# Substitutions in a minibinder against 6-carboxy-5,6,7,8-tetrahydropterin synthase

The target was 6-carboxy-5,6,7,8-tetrahydropterin synthase from Pseudonocardiaceae, possibly a single domain of the enzyme. Its site consisted of strands and neighboring loops bearing both nonpolar and charged side chains.

Target sequence: MYEISEHYTFVATHEILGLQSTHPCHGVHMHQWSVEVVLFAASLLPTDGPAETAALEPLRRYVTTELEARHLNDVLVGDPTPARLAGHLVRWCRSHLGGYVTETLHSVAVSAGRASRARCLAIRGRDGVR

Starting minibinder, 63 residues: MKVEFTEEDKKYLTDNQGFNPKYLDQLQKFINGEIKLKDIPKALREVFLRQKKEIKKKRGLKN

Predicted structure:
Amino acid sequence: MYEISEHYTFVATHEILGLQSTHPCHGVHMHQWSVEVVLFAASLLPTDGPAETAALEPLRRYVTTELEARHLNDVLVGDPTPARLAGHLVRWCRSHLGGYVTETLHSVAVSAGRASRARCLAIRGRDGVR
Amino acid sequence: MKVEFTEEDKKYLTDNQGFNPKYLDQLQKFINGEIKLKDIPKALREVFLRQKKEIKKKRGLKN
């Protein structure tokens, strides 16, 4: 069994709505968001590394072209937390990536700035995905 | 008036204010009028306006 991981970063804003204007976390905040994608594979693709990287290329483009410089409140349902973004990205991978990625995807982890990392597992039966 | 960020300015913006270094060059251009607010991604405009105000305050540039 092989663990294969890729890391991406992007810059985006978010706001936790419903805070009073005097709350220290009120308003729009800009963070660097870190994304880790983990695949567990029983065997490697014939051209290890380049082939796995190529399979994740649509995700890299999504992060760098569709999430970069966005207001994540406009992308996610509910307040944009690392956990909600991680869940969104698991679902996004299942919907947009080929069979190699969807069969081997273990998890997506997200952190924002200095905050703790949240990990969403891509396990069978919990999200209705194999 | 044109501003060139010193190392102290960059440290203030990133370490103190949490501004991302990826956008420091754009912020400098914005402050200098080399790019307009409309040229900044919509989501970042409020942050850029806030940081322009804070860096001018830090440097004592109130006029």

Initially, the target's strand residue Met30 touched binder Phe19, Leu44 and Val47, while its Val11 met binder Asn20, Lys22 and Tyr23. The binder's second helix made polar contacts with target Glu68, and its third helix lay against target loop residues Val28, Ala69, Arg70 and His71. All structures and outcomes here were computed by a predictive model, and none was measured.

## Leu44Phe and Leu49Glu

The first mutant combined Leu44Phe and Leu49Glu in helix 3, and it scored above the starting design. Leu44 had touched target Met30 and Ala69; the larger phenylalanine kept both and reached Val11, Ala12 and Thr13. Position 49 made no lasting contact in either form, so broader packing was the likelier cause, although it was not isolated. Both substitutions entered the working design.

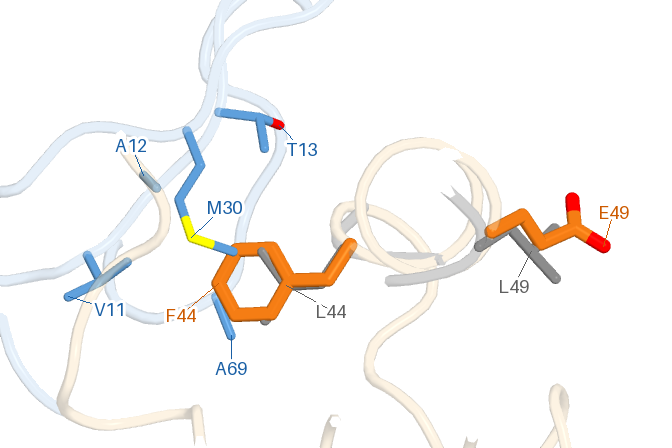
Leu44Phe and Leu49Glu, with old side chains gray, new ones orange, and target Val11, Ala12, Thr13, Met30 and Ala69 blue. Each close-up shows one of several predicted models, with close polar atoms joined by dashes; only those that persist from model to model count as bonds in the text.

## Phe44Tyr

Phe44Tyr ranked far lower than the working design. Tyrosine formed hydrogen bonds to the backbone of target Val11 and Ala69 but no longer touched Ala12. Burying a hydroxyl strips it of water and demands extra room, costs that the new bonds may not have repaid.

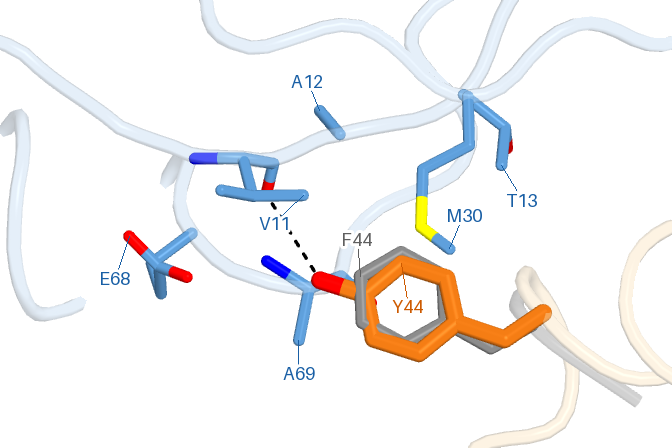
Phe44Tyr beside target Val11, Ala12, Thr13, Met30 and Ala69.

## Ala43Tyr

The calculation strongly disfavored Ala43Tyr, in helix 3. Like alanine, tyrosine rested against target Arg70 and His71, and it added a hydrogen bond to Asp74. These contacts did not explain the decline, though the ring may have been too bulky so near the loop.

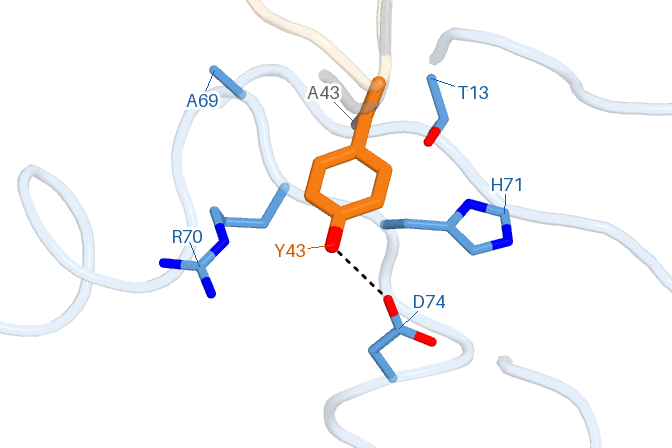
Ala43Tyr with target Arg70, His71 and Asp74.

## Asn20His and Ala43Thr

Pairing the loop substitution Asn20His with Ala43Thr made a mutant far less likely to bind, by the model. His20 kept target Val11 and reached Gln32, while Thr43 lost target His71 and hydrogen-bonded to the Ala69 backbone. Binder Pro41 also parted from target Ala69, and binder Phe44 from target Ala12. The branched threonine may have displaced its neighbors, but either substitution could have been responsible.

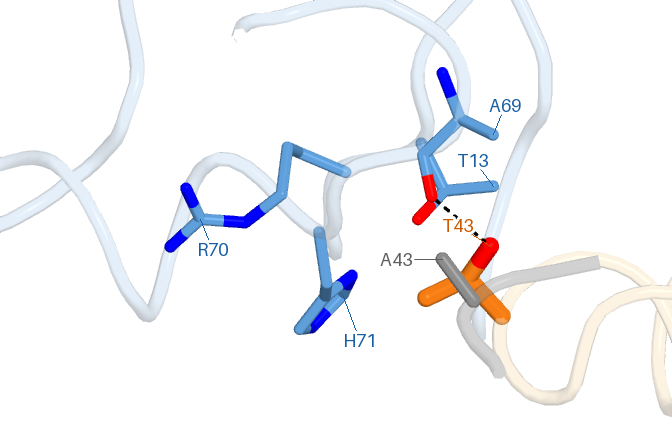
Ala43Thr among target Thr13, Ala69, Arg70 and His71.

## Gln17Asp and Arg59Lys

Gln17Asp in helix 1, together with Arg59Lys in helix 3, was superior by the score. Gln17 had lacked a stable partner, whereas aspartate touched target His71's fellow histidine, His31, and formed a hydrogen bond with it. A carboxylate is a good acceptor for a histidine NH, which suggests a reason for the gain. Position 59 stayed out of contact, though its contribution could not be excluded. Both substitutions were retained.

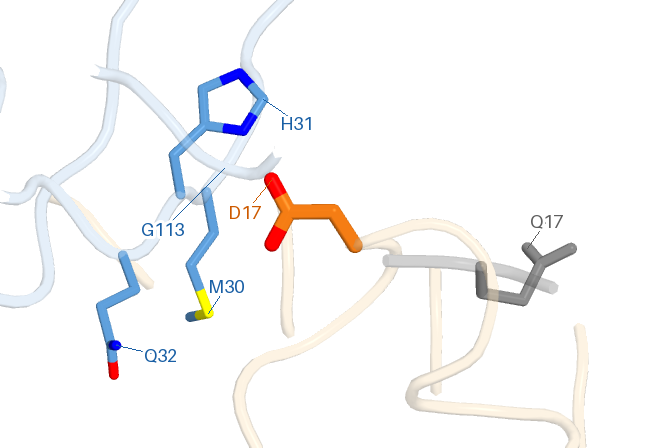
Gln17Asp near target Met30, His31 and Gln32, with the old binder laid onto the new pose.

## Thr14Ser

Thr14Ser, in helix 1, scored about level with the working design and was not adopted. Neither side chain engaged the target steadily. Binder Asn16 and Asp17 gained hydrogen bonds to the target backbone, while binder Asn20 lost its packing and Lys22 its salt bridge to target Glu68. These shifts may have offset one another.

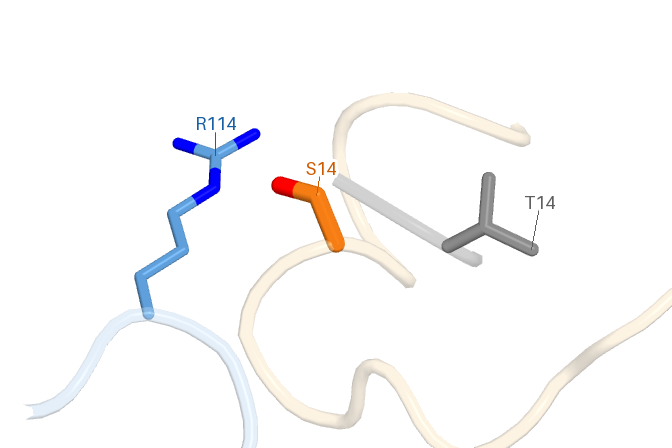
Thr14Ser with target Arg114.

## Phe19Trp and Phe44Tyr

A mutant carrying the loop substitution Phe19Trp along with Phe44Tyr scored far below the working design. Trp19 still lay against target Met30, and Tyr44 repeated its hydrogen bonds to the target backbone, but binder Asp17 lost its bond to target His31. Tyr44 had already caused a large decline alone, so this result said little about tryptophan.

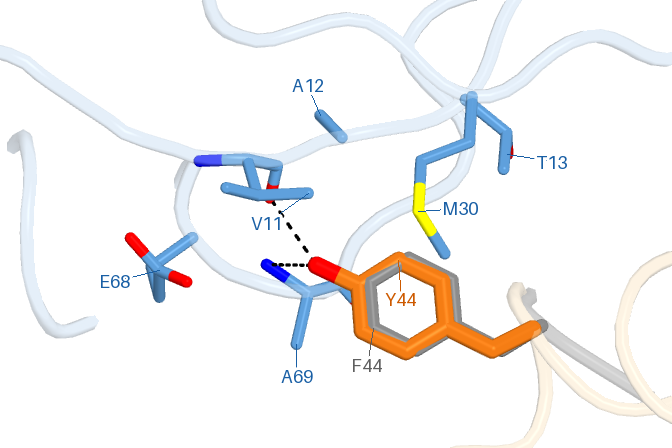
Phe44Tyr in the double mutant, with target Val11, Ala12, Thr13, Met30 and Ala69.

## Tyr23His

In helix 2, Tyr23His ranked lower. Histidine kept target Val11 and added Met30, but the tyrosine's hydrogen bond to Glu68 disappeared. So did the salt bridge from binder Lys22 to that glutamate and the packing of binder Asn20. The shorter side chain probably could not span target Val11 and Glu68 as tyrosine had.

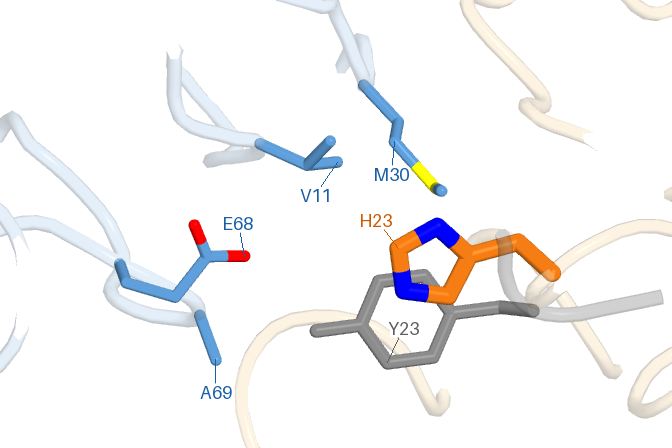
Tyr23His beside target Val11, Met30, Glu68 and Ala69.

## Phe44Pro

Phe44Pro was far inferior by the score. The model could no longer place the binder reliably, so no new contacts could be assigned. Proline removed the ring that had spanned target Val11, Met30 and Ala69 and, lacking a backbone NH, may also have disturbed helix 3.

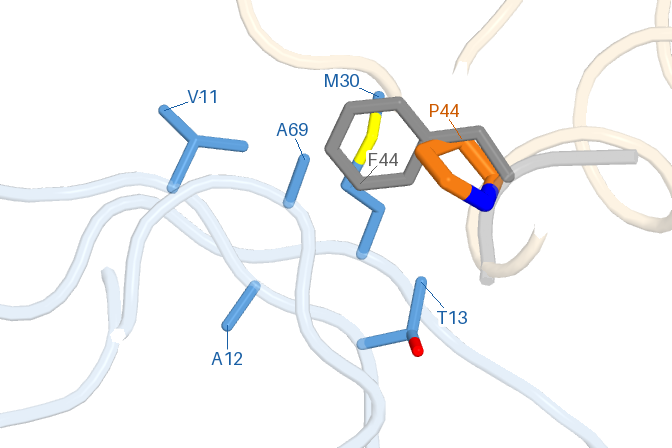
Phe44Pro with target Val11, Ala12, Thr13, Met30 and Ala69.

## Glu46Arg and Arg50Lys

The helix 3 pair Glu46Arg and Arg50Lys was disfavored by the calculation. Glu46 had leaned on target Val28 and Arg50 had hydrogen-bonded to its backbone, but neither replacement held a contact. Binder Asp17 also lost its bond to target His31. Lysine preserves arginine's charge but not its reach or hydrogen-bonding geometry, which may have been part of the cost.

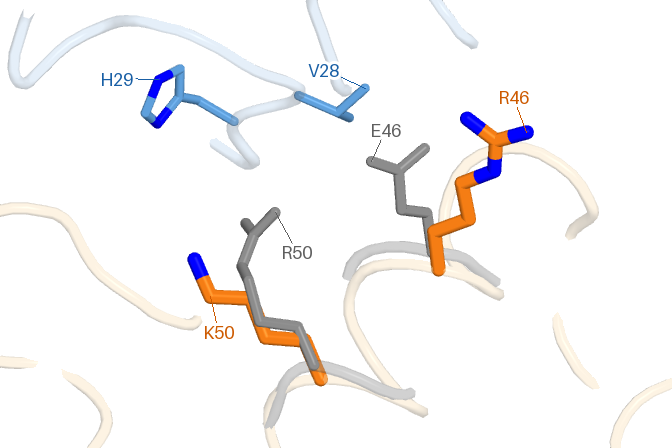
Glu46Arg and Arg50Lys near target Val28 and His29.

## Asn16Tyr and Asp17His

With Asn16Tyr and Asp17His in helix 1, the mutant was less likely to bind, by the model. Asn16 had only grazed target Arg114, while Asp17 had bonded to target His31. Neither new ring found a lasting partner, so the added bulk apparently offered nothing in exchange.

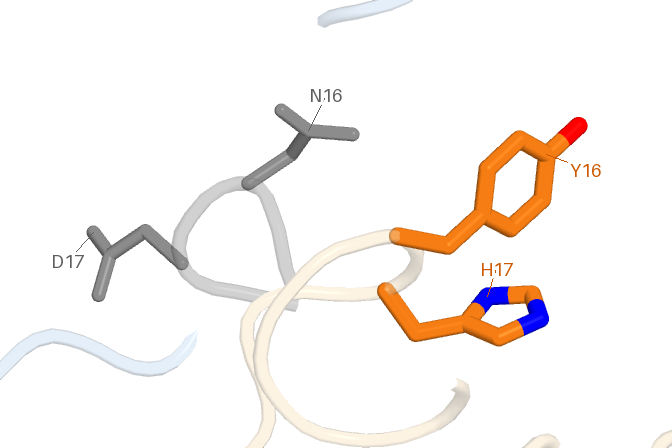
Asn16Tyr and Asp17His, with the old binder laid onto the new pose and no target residue close enough to draw.

## Asp17Thr and Phe44Arg

Asp17Thr with Phe44Arg ranked far lower. No dependable bound arrangement emerged. Placing a charge where phenylalanine had met largely nonpolar groups was a plausible cause, although the aspartate facing target His31 was removed at the same time.

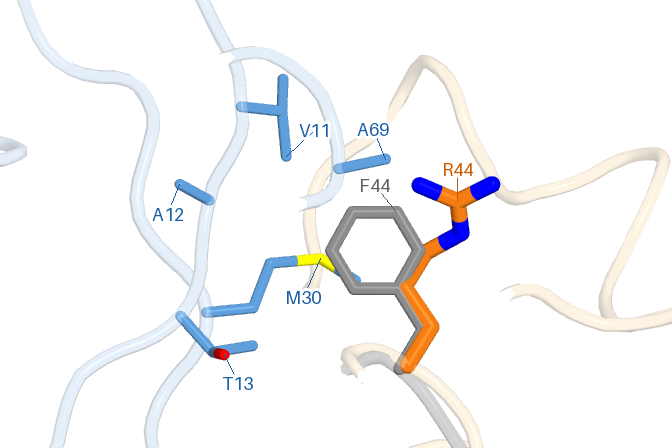
Phe44Arg laid onto the earlier design's pose, with target Val11, Ala12, Thr13, Met30 and Ala69.

## Asp9Glu

Asp9Glu, in helix 1, was favored by the calculation and joined the working design. Neither acid made steady contact with the target. Elsewhere, binder Asp15 gained a salt bridge to target Arg114, while binder Asp17 lost its bond to target His31 and binder Asn20 left target Val11 and Met30. Glutamate generally suits helices better than aspartate and may have adjusted helix 1, but the contacts alone did not settle the cause.

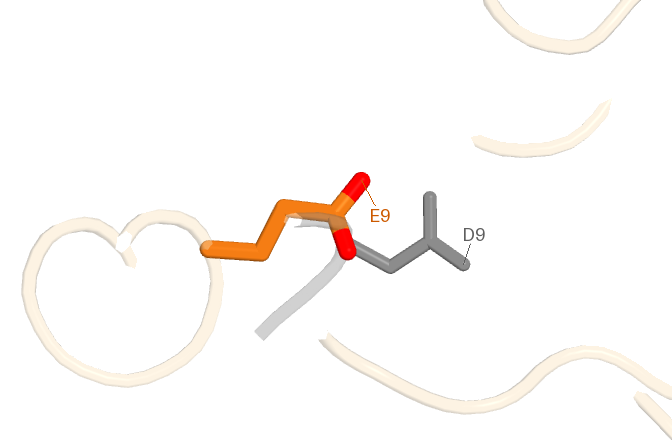
Asp9Glu, with no target residue near enough to be shown.

## Gly18Ile and Phe19Trp

The adjacent loop substitutions Gly18Ile and Phe19Trp scored below the new working design. Gly18 had brushed target Val11, Met30, His31 and Gln32; isoleucine held none of these, while Trp19 kept Met30. Binder Asn20 and Lys22 gained contacts, yet these did not compensate. The larger residues may have reshaped the loop.

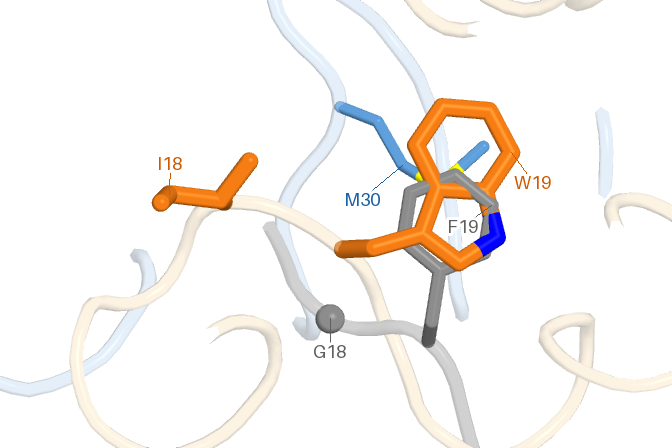
Gly18Ile and Phe19Trp near target Met30, with the old binder laid onto the new pose.

## Ala43Gly and Phe44His

Ala43Gly combined with Phe44His was inferior by the score. Glycine exchanged packing against target Arg70 and His71 for a backbone hydrogen bond to Thr13, and His44 touched only target Met30 and Ala69. Binder Asp17, Asn20 and Lys22 recovered contacts, while Asp15 lost its salt bridge. Thinner packing from helix 3 probably outweighed the gains.

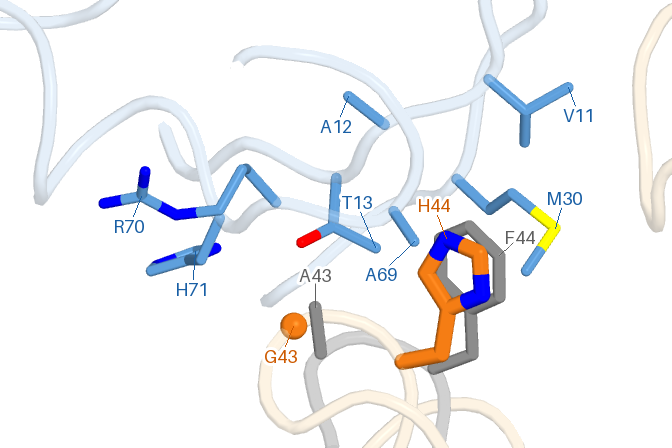
Ala43Gly and Phe44His with target Thr13, Met30, Ala69, Arg70 and His71.

## Gly18Ser and Tyr23Ile

By the model, Gly18Ser with Tyr23Ile was much less likely to bind. Serine touched target His31 and bonded to the Met30 backbone, whereas isoleucine kept target Val11 but could not bond to Glu68. That loss echoed Tyr23His, although the serine might also have strained the loop.

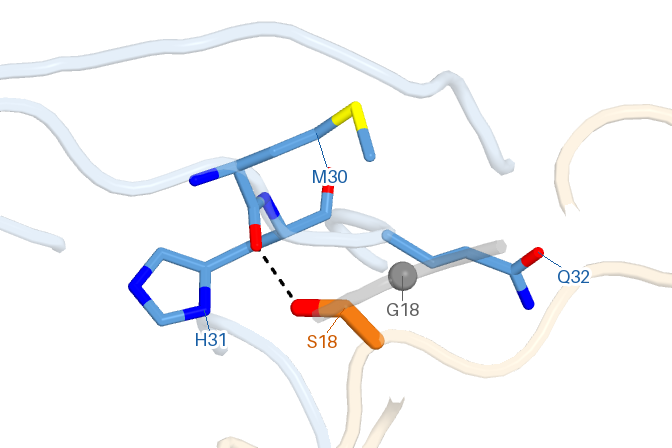
Gly18Ser beside target Met30, His31 and Gln32.

## Asp17Ser and Phe19Ile

The mutant bearing Asp17Ser and Phe19Ile scored far below the working design. Asp17 by then only skimmed target Met30 and His31, and serine made no stable contact. Ile19 still met target Met30, and binder Asn20 and Lys22 gained interactions. The contacts did not account for so large a fall; perhaps a flat ring fitted the methionine better than a branched chain.

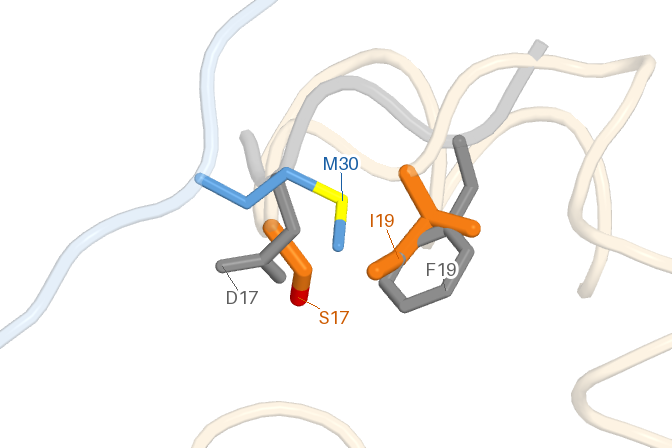
Asp17Ser and Phe19Ile with target Met30.

## Phe44Leu and Phe48Gln

Phe44Leu and Phe48Gln, both in helix 3, were heavily disfavored by the calculation. The binder's position on the target became uncertain. Leu44 had supported an interface in the starting design, so Gln48 may have added to the damage. Phe48 had made only glancing contact with target Met30 but might have helped support the binder's fold.

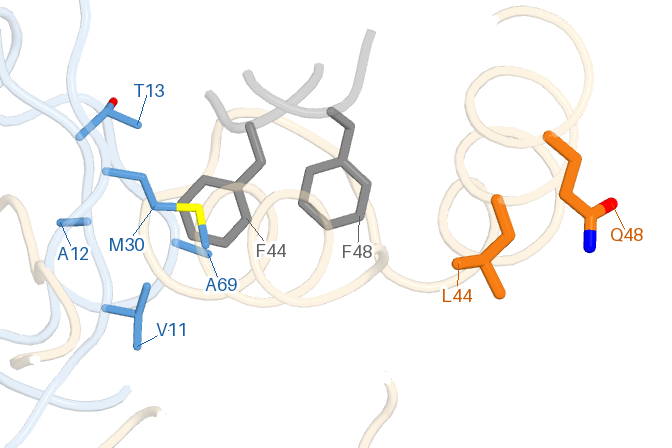
Phe44Leu and Phe48Gln laid onto the earlier design's pose, with target Val11, Ala12, Thr13, Met30 and Ala69.

## The final design and the target's preferences

The best design carried Asp9Glu, Gln17Asp, Leu44Phe, Leu49Glu and Arg59Lys. It ranked far higher than the start, and its interface was predicted with confidence.

Final sequence: MKVEFTEEEKKYLTDNDGFNPKYLDQLQKFINGEIKLKDIPKAFREVFERQKKEIKKKKGLKN

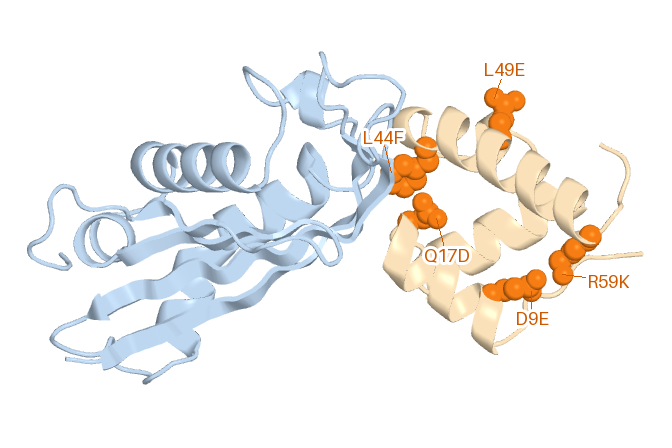
The final complex, with the target pale blue, the binder pale orange, and side chains that differ from the start as orange spheres.

The predictions favored a nonpolar center around target Met30, built from binder Phe19, Val47 and especially Phe44, whose ring also covered target Val11, Ala12, Thr13 and Ala69. Beside it they favored a small Ala43 against target Arg70 and His71, and Tyr23, with a ring for target Val11 and a hydroxyl for Glu68.

At the edges, the preferred design kept Gly18 in its loop, Glu46 and Arg50 against target Val28, and aspartate at position 17, though these were tested only in pairs. Glu9 appeared to act indirectly, accompanying the salt bridge from binder Asp15 to target Arg114.

The predictions argued against polar, charged or helix-breaking residues at binder position 44, bulk at 43, and loss of the hydroxyl at 23. They favored preserving the central fit over adding hydrogen bonds, since several mutants gained such bonds and still ranked far lower.